A protein surface that mixes charged side chains, exposed backbone and small hydrophobic patches poses a chemical problem: a binder must cover the greasy parts while replacing the water it strips from the polar ones. Our example is a site on a phage head closure protein from Jeotgalibaca porci, and the binder is a nanobody. Every structure and every effect on binding described here is computed, and none is measured.

The target sequence: MALKFKIPIRIEKINRRTEDWEPYIDQLRANINKKRTDNEYLDAGAVQTRRTLVFEVRYQPLLNEISHEAQLFRIMYDGGEYQIVDYDDFQERHKVVKLLGVHV

The starting nanobody: QVKLQQSGGGLVQPGGSLRLSCAASESLANFEQLGWYRQAPGNQRELVATIQRSGTTYYADSVKGRFTISRDNAKNTVYLQMNNLEPGDTAVYYCNLFDDGDDGDFADYWGQGTQVTVSS

Predicted complex (target, then binder):
Amino acid sequence: MALKFKIPIRIEKINRRTEDWEPYIDQLRANINKKRTDNEYLDAGAVQTRRTLVFEVRYQPLLNEISHEAQLFRIMYDGGEYQIVDYDDFQERHKVVKLLGVHV
Amino acid sequence: QVKLQQSGGGLVQPGGSLRLSCAASESLANFEQLGWYRQAPGNQRELVATIQRSGTTYYADSVKGRFTISRDNAKNTVYLQMNNLEPGDTAVYYCNLFDDGDDGDFADYWGQGTQVTVSS
Repeated sequence: MALKFKIPIRIEKINRRTEDWEPYIDQLRANINKKRTDNEYLDAGAVQTRRTLVFEVRYQPLLNEISHEAQLFRIMYDGGEYQIVDYDDFQERHKVVKLLGVHV
Repeated sequence: QVKLQQSGGGLVQPGGSLRLSCAASESLANFEQLGWYRQAPGNQRELVATIQRSGTTYYADSVKGRFTISRDNAKNTVYLQMNNLEPGDTAVYYCNLFDDGDDGDFADYWGQGTQVTVSS
């Protein structure tokens, strides 16, 4: 059995009334992959990229809220903040969910 | 194997209260997330409330302000206090103990279900 979901992350949700980030999922284990962008960069040698990671996690019902309002959620990982920009539950099988996070 | 024993359901009038209990055969500290779900006939099971090891709670919008999840770690028991019950709360309620461990350490235990019926 492969050790797929090992890395602890946290998910926070912004409280729209207070504009504070609040805990949403305190501990969630992920498999994390770097996502390569296809965008080209200027030939002047200035390159600006945002680090984008794919966080693969086991499905749980608390993740469903993210599928509809991903912009309200962020991933906290390794001291970094990652804005969730995509949610993918392959064919809605409720097994593994991919969260696309962009470093802020 | 973890055994979960649910109790506390029943028939109640609108506006009434019930407290559901879910007693576990081992320490609740072994689980990251404890929760209550419900399923009415013809519907998919839906989240009602969760409490995490840290004490963080979450409630479905339909029950906020009326339901309270809590735990007693000494008794290994999770509770759902349900106040001001409405007919729309009628369902079979399930407790769940969840731990998102490494592959092979994953835990997802469900209670047997308890019927809650709210009718005039």

Residues are numbered sequentially along each chain, without an antibody numbering scheme. At the start, the binder's CDR2 lies along a strand and loop of the target, P23 to D26. CDR1 reaches target Q27 and Q60, framework Y37 and L47 rest against target P61 and L62, and the acidic CDR3 meets target R29 and R58. Each round alters the best design so far and is compared with it.

Round 1 makes Y58→N in CDR2 and F98→Y in CDR3, and computed binding stays about level. N58 gives up the ring's contact with target L62 but hydrogen-bonds to the backbone of target Y24. Y98 lies against target Y59 and Q60 and bonds to the Y59 backbone. Gains and losses may cancel, and neither change is kept.

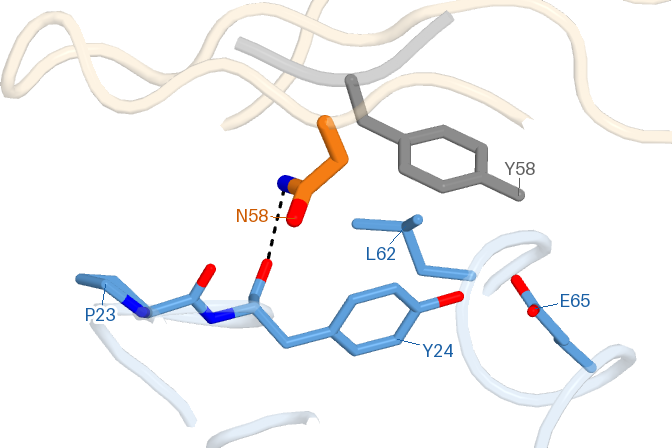
Y58→N near target Y24 and L62, with the old side chain gray, the new one orange and target residues blue. These views use one predicted model apiece and draw its polar contacts as dashes; a bond that most other predictions lack is treated as absent in the text.

Round 2 tries D100→G in CDR3. The modelled interface is essentially as good as before, so D100 stays. Glycine loses the salt bridge to target R58 and the hydrogen bonds to target R29, which suggests these contribute little overall.

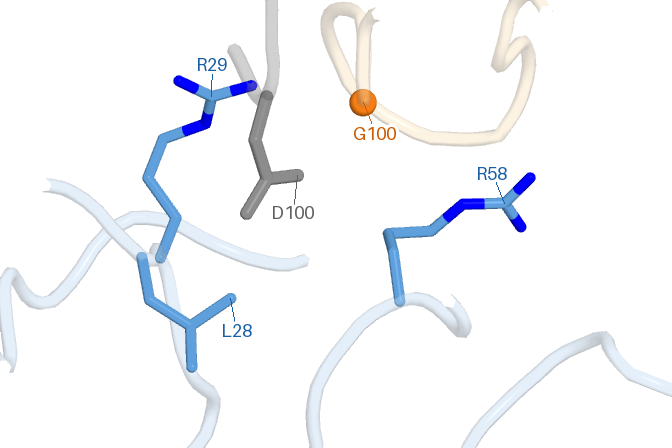
D100→G beside target R29 and R58.

In round 3, Q33→D in CDR1 is predicted to diminish binding sharply. Glutamine hydrogen-bonds to target Q60, whereas the aspartate variant cannot be placed reliably. A shorter, charged side chain may be costly to bury here.

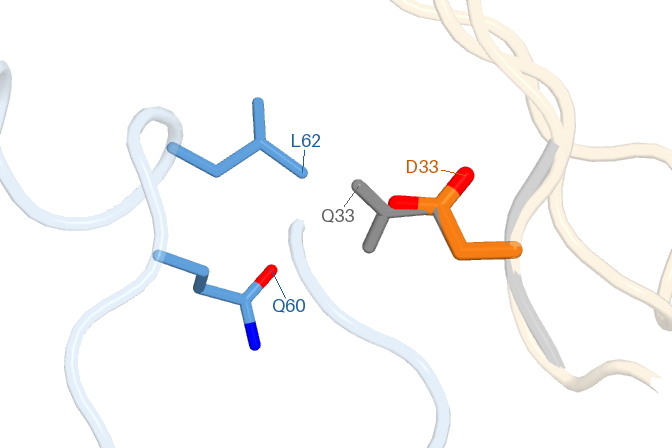
Q33→D laid onto the earlier pose, with target Q60 and L62.

Round 4 pairs G101→R with D103→G in CDR3, leaving computed binding much the same. The backbone hydrogen bond from position 101 to target R58 disappears, and the arginine finds no lasting partner. Position 103 is peripheral either way. Neither change is kept.

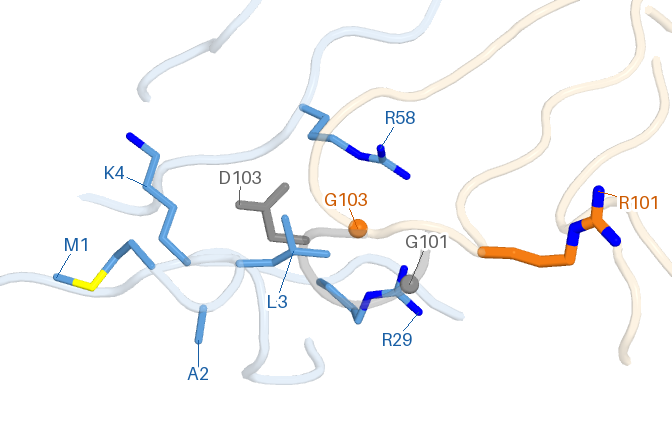
G101→R and D103→G near target K4, R29 and R58.

Round 5 combines E32→N in CDR1 with G101→D, and performs about equally in silico. N32 removes a negative charge near target D26 but only grazes target Q27. D101 loses the backbone bond to target R58, and binder D100 loses its salt bridge. Relief from repulsion may offset these losses. The starting design remains our reference.

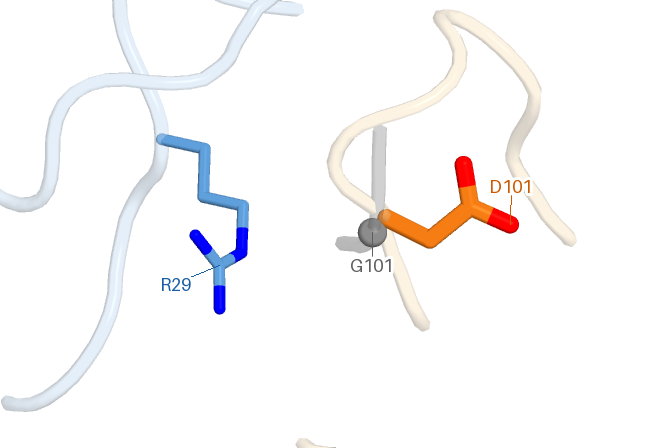
G101→D beside target R29.

Round 6 makes D100→Y and F106→Y in CDR3, and computed binding goes up. Y100 trades the aspartate's polar contacts for packing against target R58 and a hydrogen bond to target Q60. Position 106 moves from target R58 to Y59 and H94. Binder D105 gains a salt bridge to target K95 and F98 reaches target P61, while framework Y37 and L47 lose contact.

Tyrosine offers both a flat face and a hydroxyl, which plausibly suits this mixed surface, though we cannot divide the credit between the changes. Both enter the best design so far.

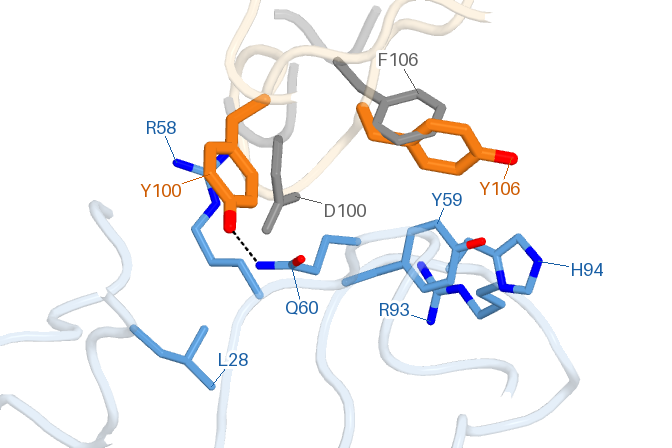
D100→Y and F106→Y near target R58, Y59, Q60 and H94, with the old binder laid onto the new pose.

With G104→R and Y106→D in round 7, the modelled interface deteriorates. R104 makes a backbone hydrogen bond to target R58, but D106 abandons target Y59 and H94. The binder shifts, separating its Y100 from target R58 and its F98 from target P61. Losing the ring is a plausible cause, as is stiffening the loop by replacing glycine.

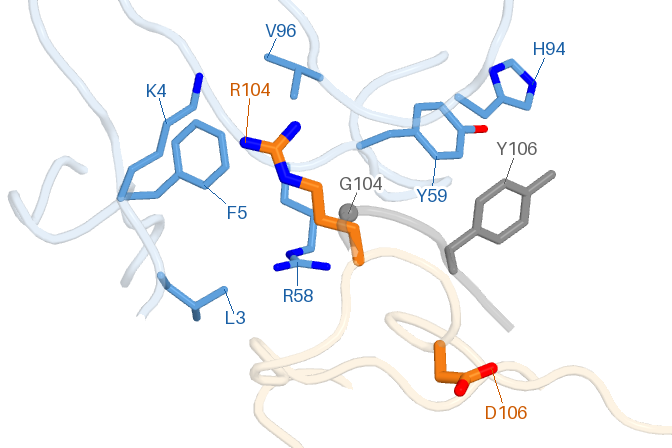
G104→R and Y106→D near target R58, Y59 and H94.

Round 8 brings S54→D and T56→S to CDR2, and the variant underperforms badly in silico. Both original residues hydrogen-bond to target D26, and the variant has no dependable placement. A carboxylate facing D26 would be expected to repel it, although the serine's part is untested on its own.

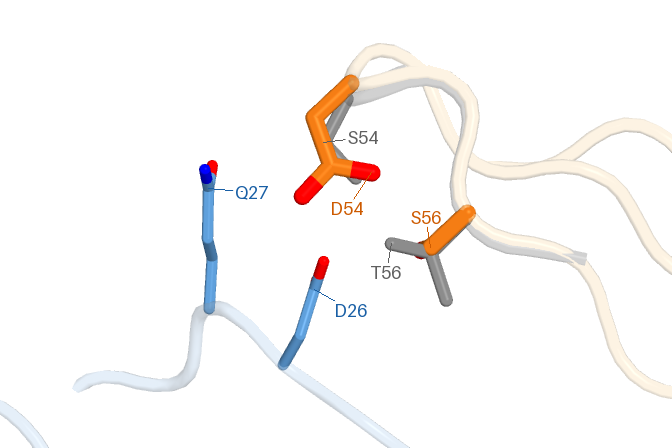
S54→D and T56→S laid onto the earlier pose, with target D26 and Q27.

In round 9, T56→L is predicted to boost binding. Leucine sacrifices the hydrogen bond to target D26, but still lies against that residue and extends to target P23. Covering the proline's nonpolar ring seems worth more than the bond. L56 is carried forward.

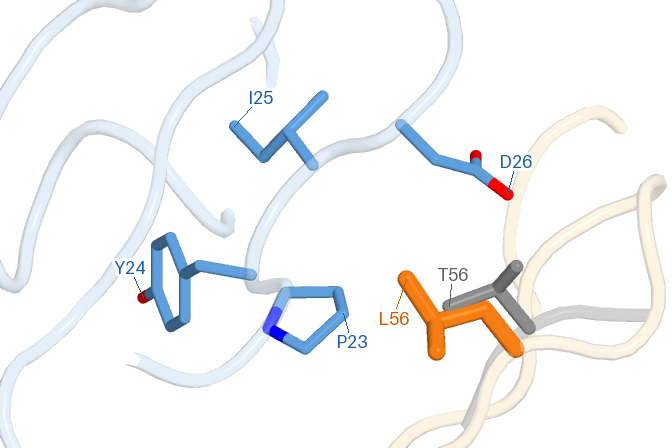
T56→L alongside target P23 to D26.

Round 10 tests Q52→M with Y58→E in CDR2, and computed binding goes down steeply. Q52 had bonded to the backbone of target Y24 and touched L62, while binder Y58 had bonded to target K13 and covered Y24. The variant settles into no trustworthy position. Losing either the amide or the ring could be responsible.

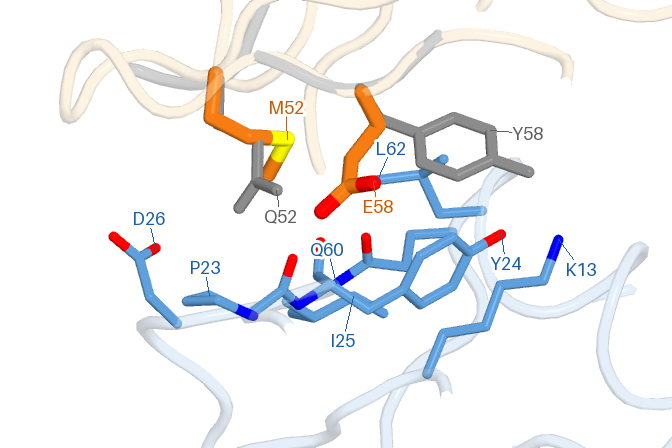
Q52→M and Y58→E laid onto the earlier pose, with target K13, Y24 and L62.

Round 11 makes Q52→V alone, and this variant is predicted to bind far more weakly. Valine cannot hydrogen-bond to the target Y24 backbone and only skims target D26 and L62. The position appears to need glutamine's reach and polar tip.

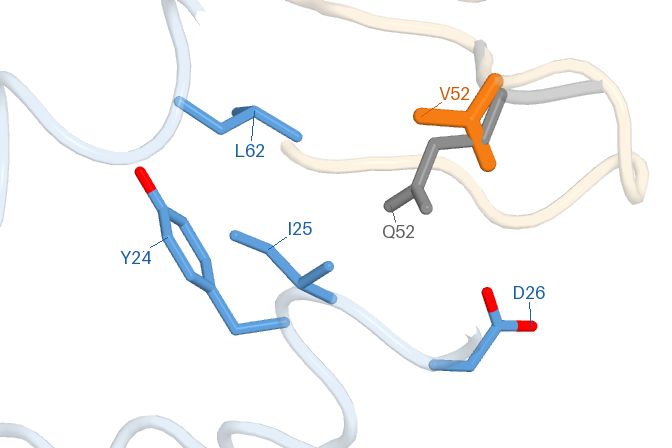
Q52→V near target Y24, D26 and L62.

T50→I in CDR2, round 12, makes little difference to computed binding. Isoleucine sits more fully against target L62, but framework K64 loses its salt bridge to target E22. The effects may balance, and T50 stays.

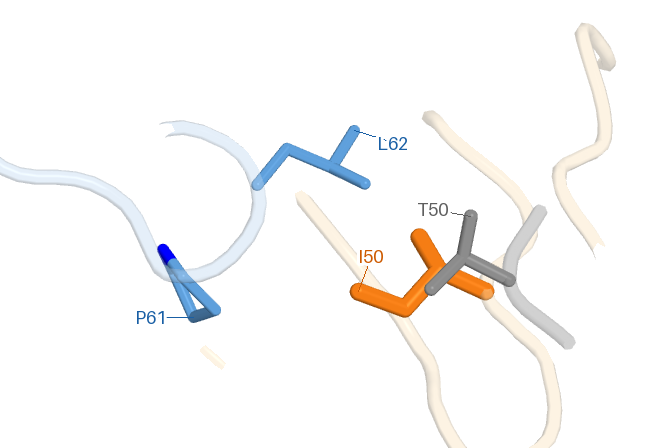
T50→I beside target P61 and L62.

Round 13 returns to F98→Y, now alone, and the modelled interface deteriorates greatly. Phenylalanine spans target Y59, Q60 and P61. Tyrosine bonds to the Y59 backbone but leaves P61, and binder Y100 loses its bond to target Q60. This change was tolerated alongside Y58→N in round 1, when F98 made little contact. Perhaps the rearranged CDR3 no longer accommodates the hydroxyl.

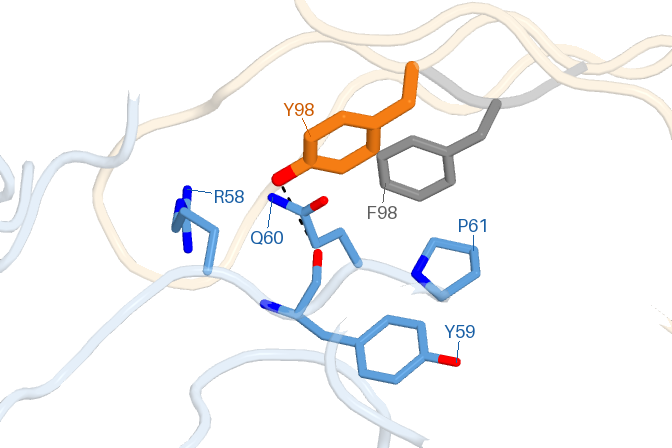
F98→Y near target Y59, Q60 and P61.

Round 14 reverses a CDR3 charge with D103→K, and computed binding hardly moves. Aspartate only brushes target K95 and lysine has no consistent partner, so charge seems unimportant here. D103 is retained.

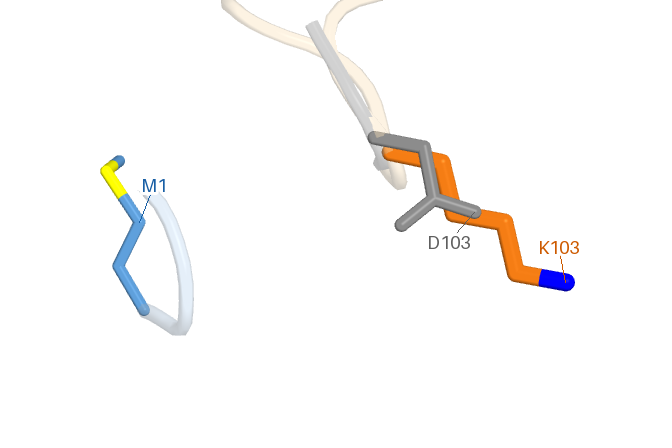
D103→K with target M1.

In round 15, L56→K is predicted to diminish binding severely. The leucine covered target P23 and D26, and the lysine variant cannot be positioned with any certainty. Although D26 offers an opposite charge, the cost of pulling lysine out of water may outweigh it.

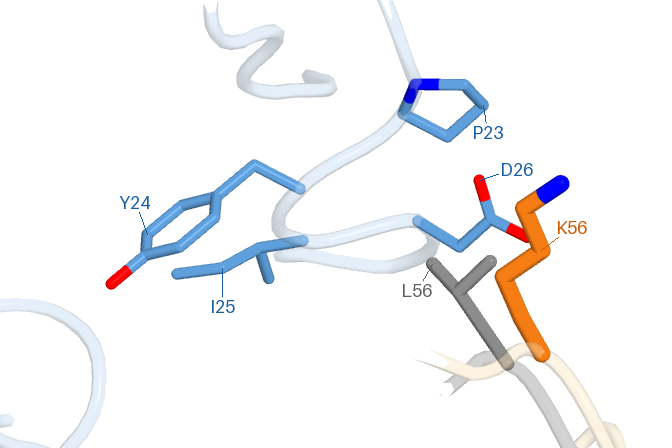
L56→K alongside target P23 to D26.

Round 16 tries Q33→V, which outperforms the best design so far in silico. Glutamine's hydrogen bond to target Q60 and contact with L62 give way to valine resting on target P61. A compact hydrophobic group probably suits the proline better. V33 is kept.

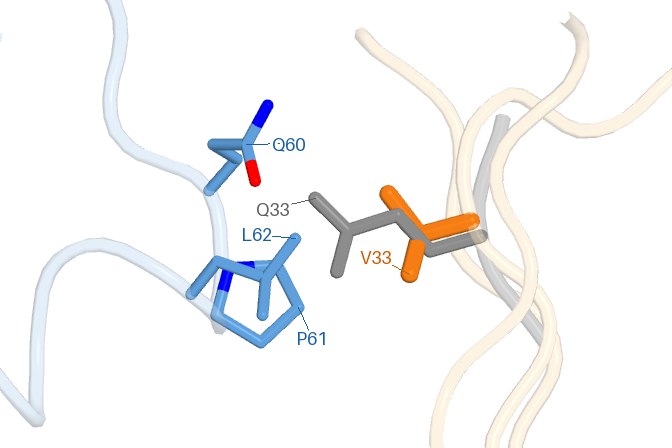
Q33→V near target Q60, P61 and L62.

With V33→R in round 17, computed binding goes down a long way. Arginine restores the contacts with target Q60 and L62 but leaves P61. Binder Q52, L56 and F98 also lose contact with target L62, I25 and Y59, respectively. Taken with the aspartate result, this suggests that position 33 tolerates charge poorly, and arginine's bulk may disturb its neighbors too.

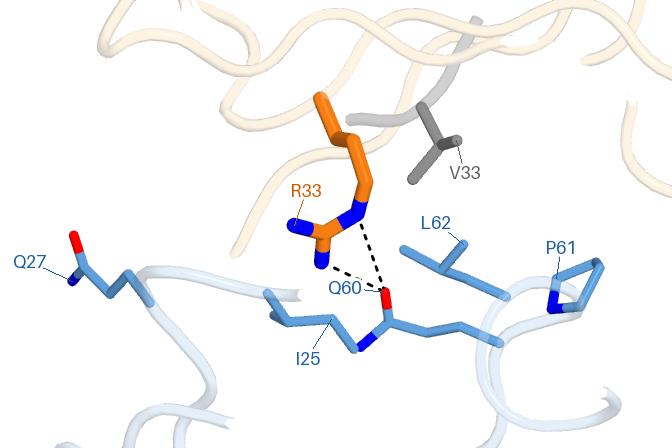
V33→R near target Q60, P61 and L62.

Round 18 joins Y58→W with G101→D, and the variant is predicted to bind much more weakly. Tryptophan still covers target Y24 and L62 but loses the hydrogen bond to target K13. Binder V33, L47 and T50 come away from the target's helix. D101 preserves the backbone bond to target R58, so the larger ring is the likelier cause, though it is not isolated.

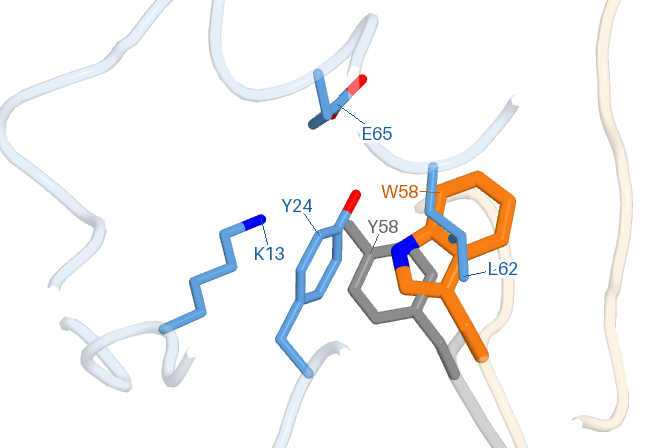
Y58→W near target K13, Y24, L62 and E65.

In round 19, N30→S in CDR1 leaves the modelled interface effectively unchanged. Neither residue makes lasting contact with the target, and N30 stays.

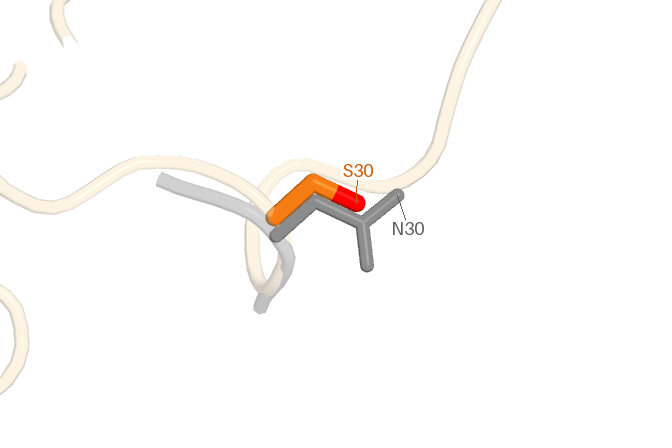
N30→S, with no target residue close enough to be drawn.

The best design overall comes from round 16 and carries Q33→V, T56→L, D100→Y and F106→Y. It far outperforms the start in silico, and its interface is predicted with confidence.

Its sequence: QVKLQQSGGGLVQPGGSLRLSCAASESLANFEVLGWYRQAPGNQRELVATIQRSGLTYYADSVKGRFTISRDNAKNTVYLQMNNLEPGDTAVYYCNLFDYGDDGDYADYWGQGTQVTVSS

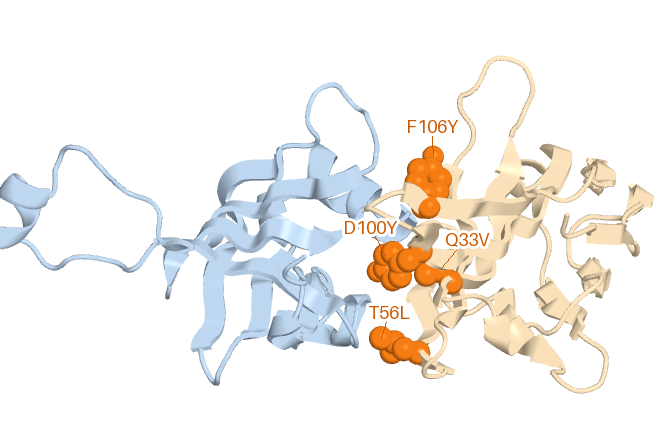
The final complex, with the target pale blue, the binder pale orange and side chains that differ from the start as orange spheres.

For this target, the predictions favor hydrophobic cover over the prolines: a compact valine at binder position 33 for target P61, and leucine at 56 for target P23 and I25. They favor aromatic rings in CDR3, with F98 across target Y59 to P61, Y100 against target R58 and Q60, and Y106 against target Y59 and H94, the two tyrosines being supported as a pair.

The favored polar contacts are Q52 to the backbone of target Y24 and D26, S54 to target D26, and Y58 to target K13, with its ring over target Y24 and L62. Salt bridges from binder K64 to target E22 and binder D105 to target K95 accompany these, but are not tested directly. Binder positions 30 and 103 appear permissive.

The predictions disfavor charge at binder position 33, lysine at 56, valine at 52 and, in the rearranged interface, tyrosine at 98. Less certainly, because each comes with a second change, they disfavor aspartate at 54 or 106 and glutamate or tryptophan at 58.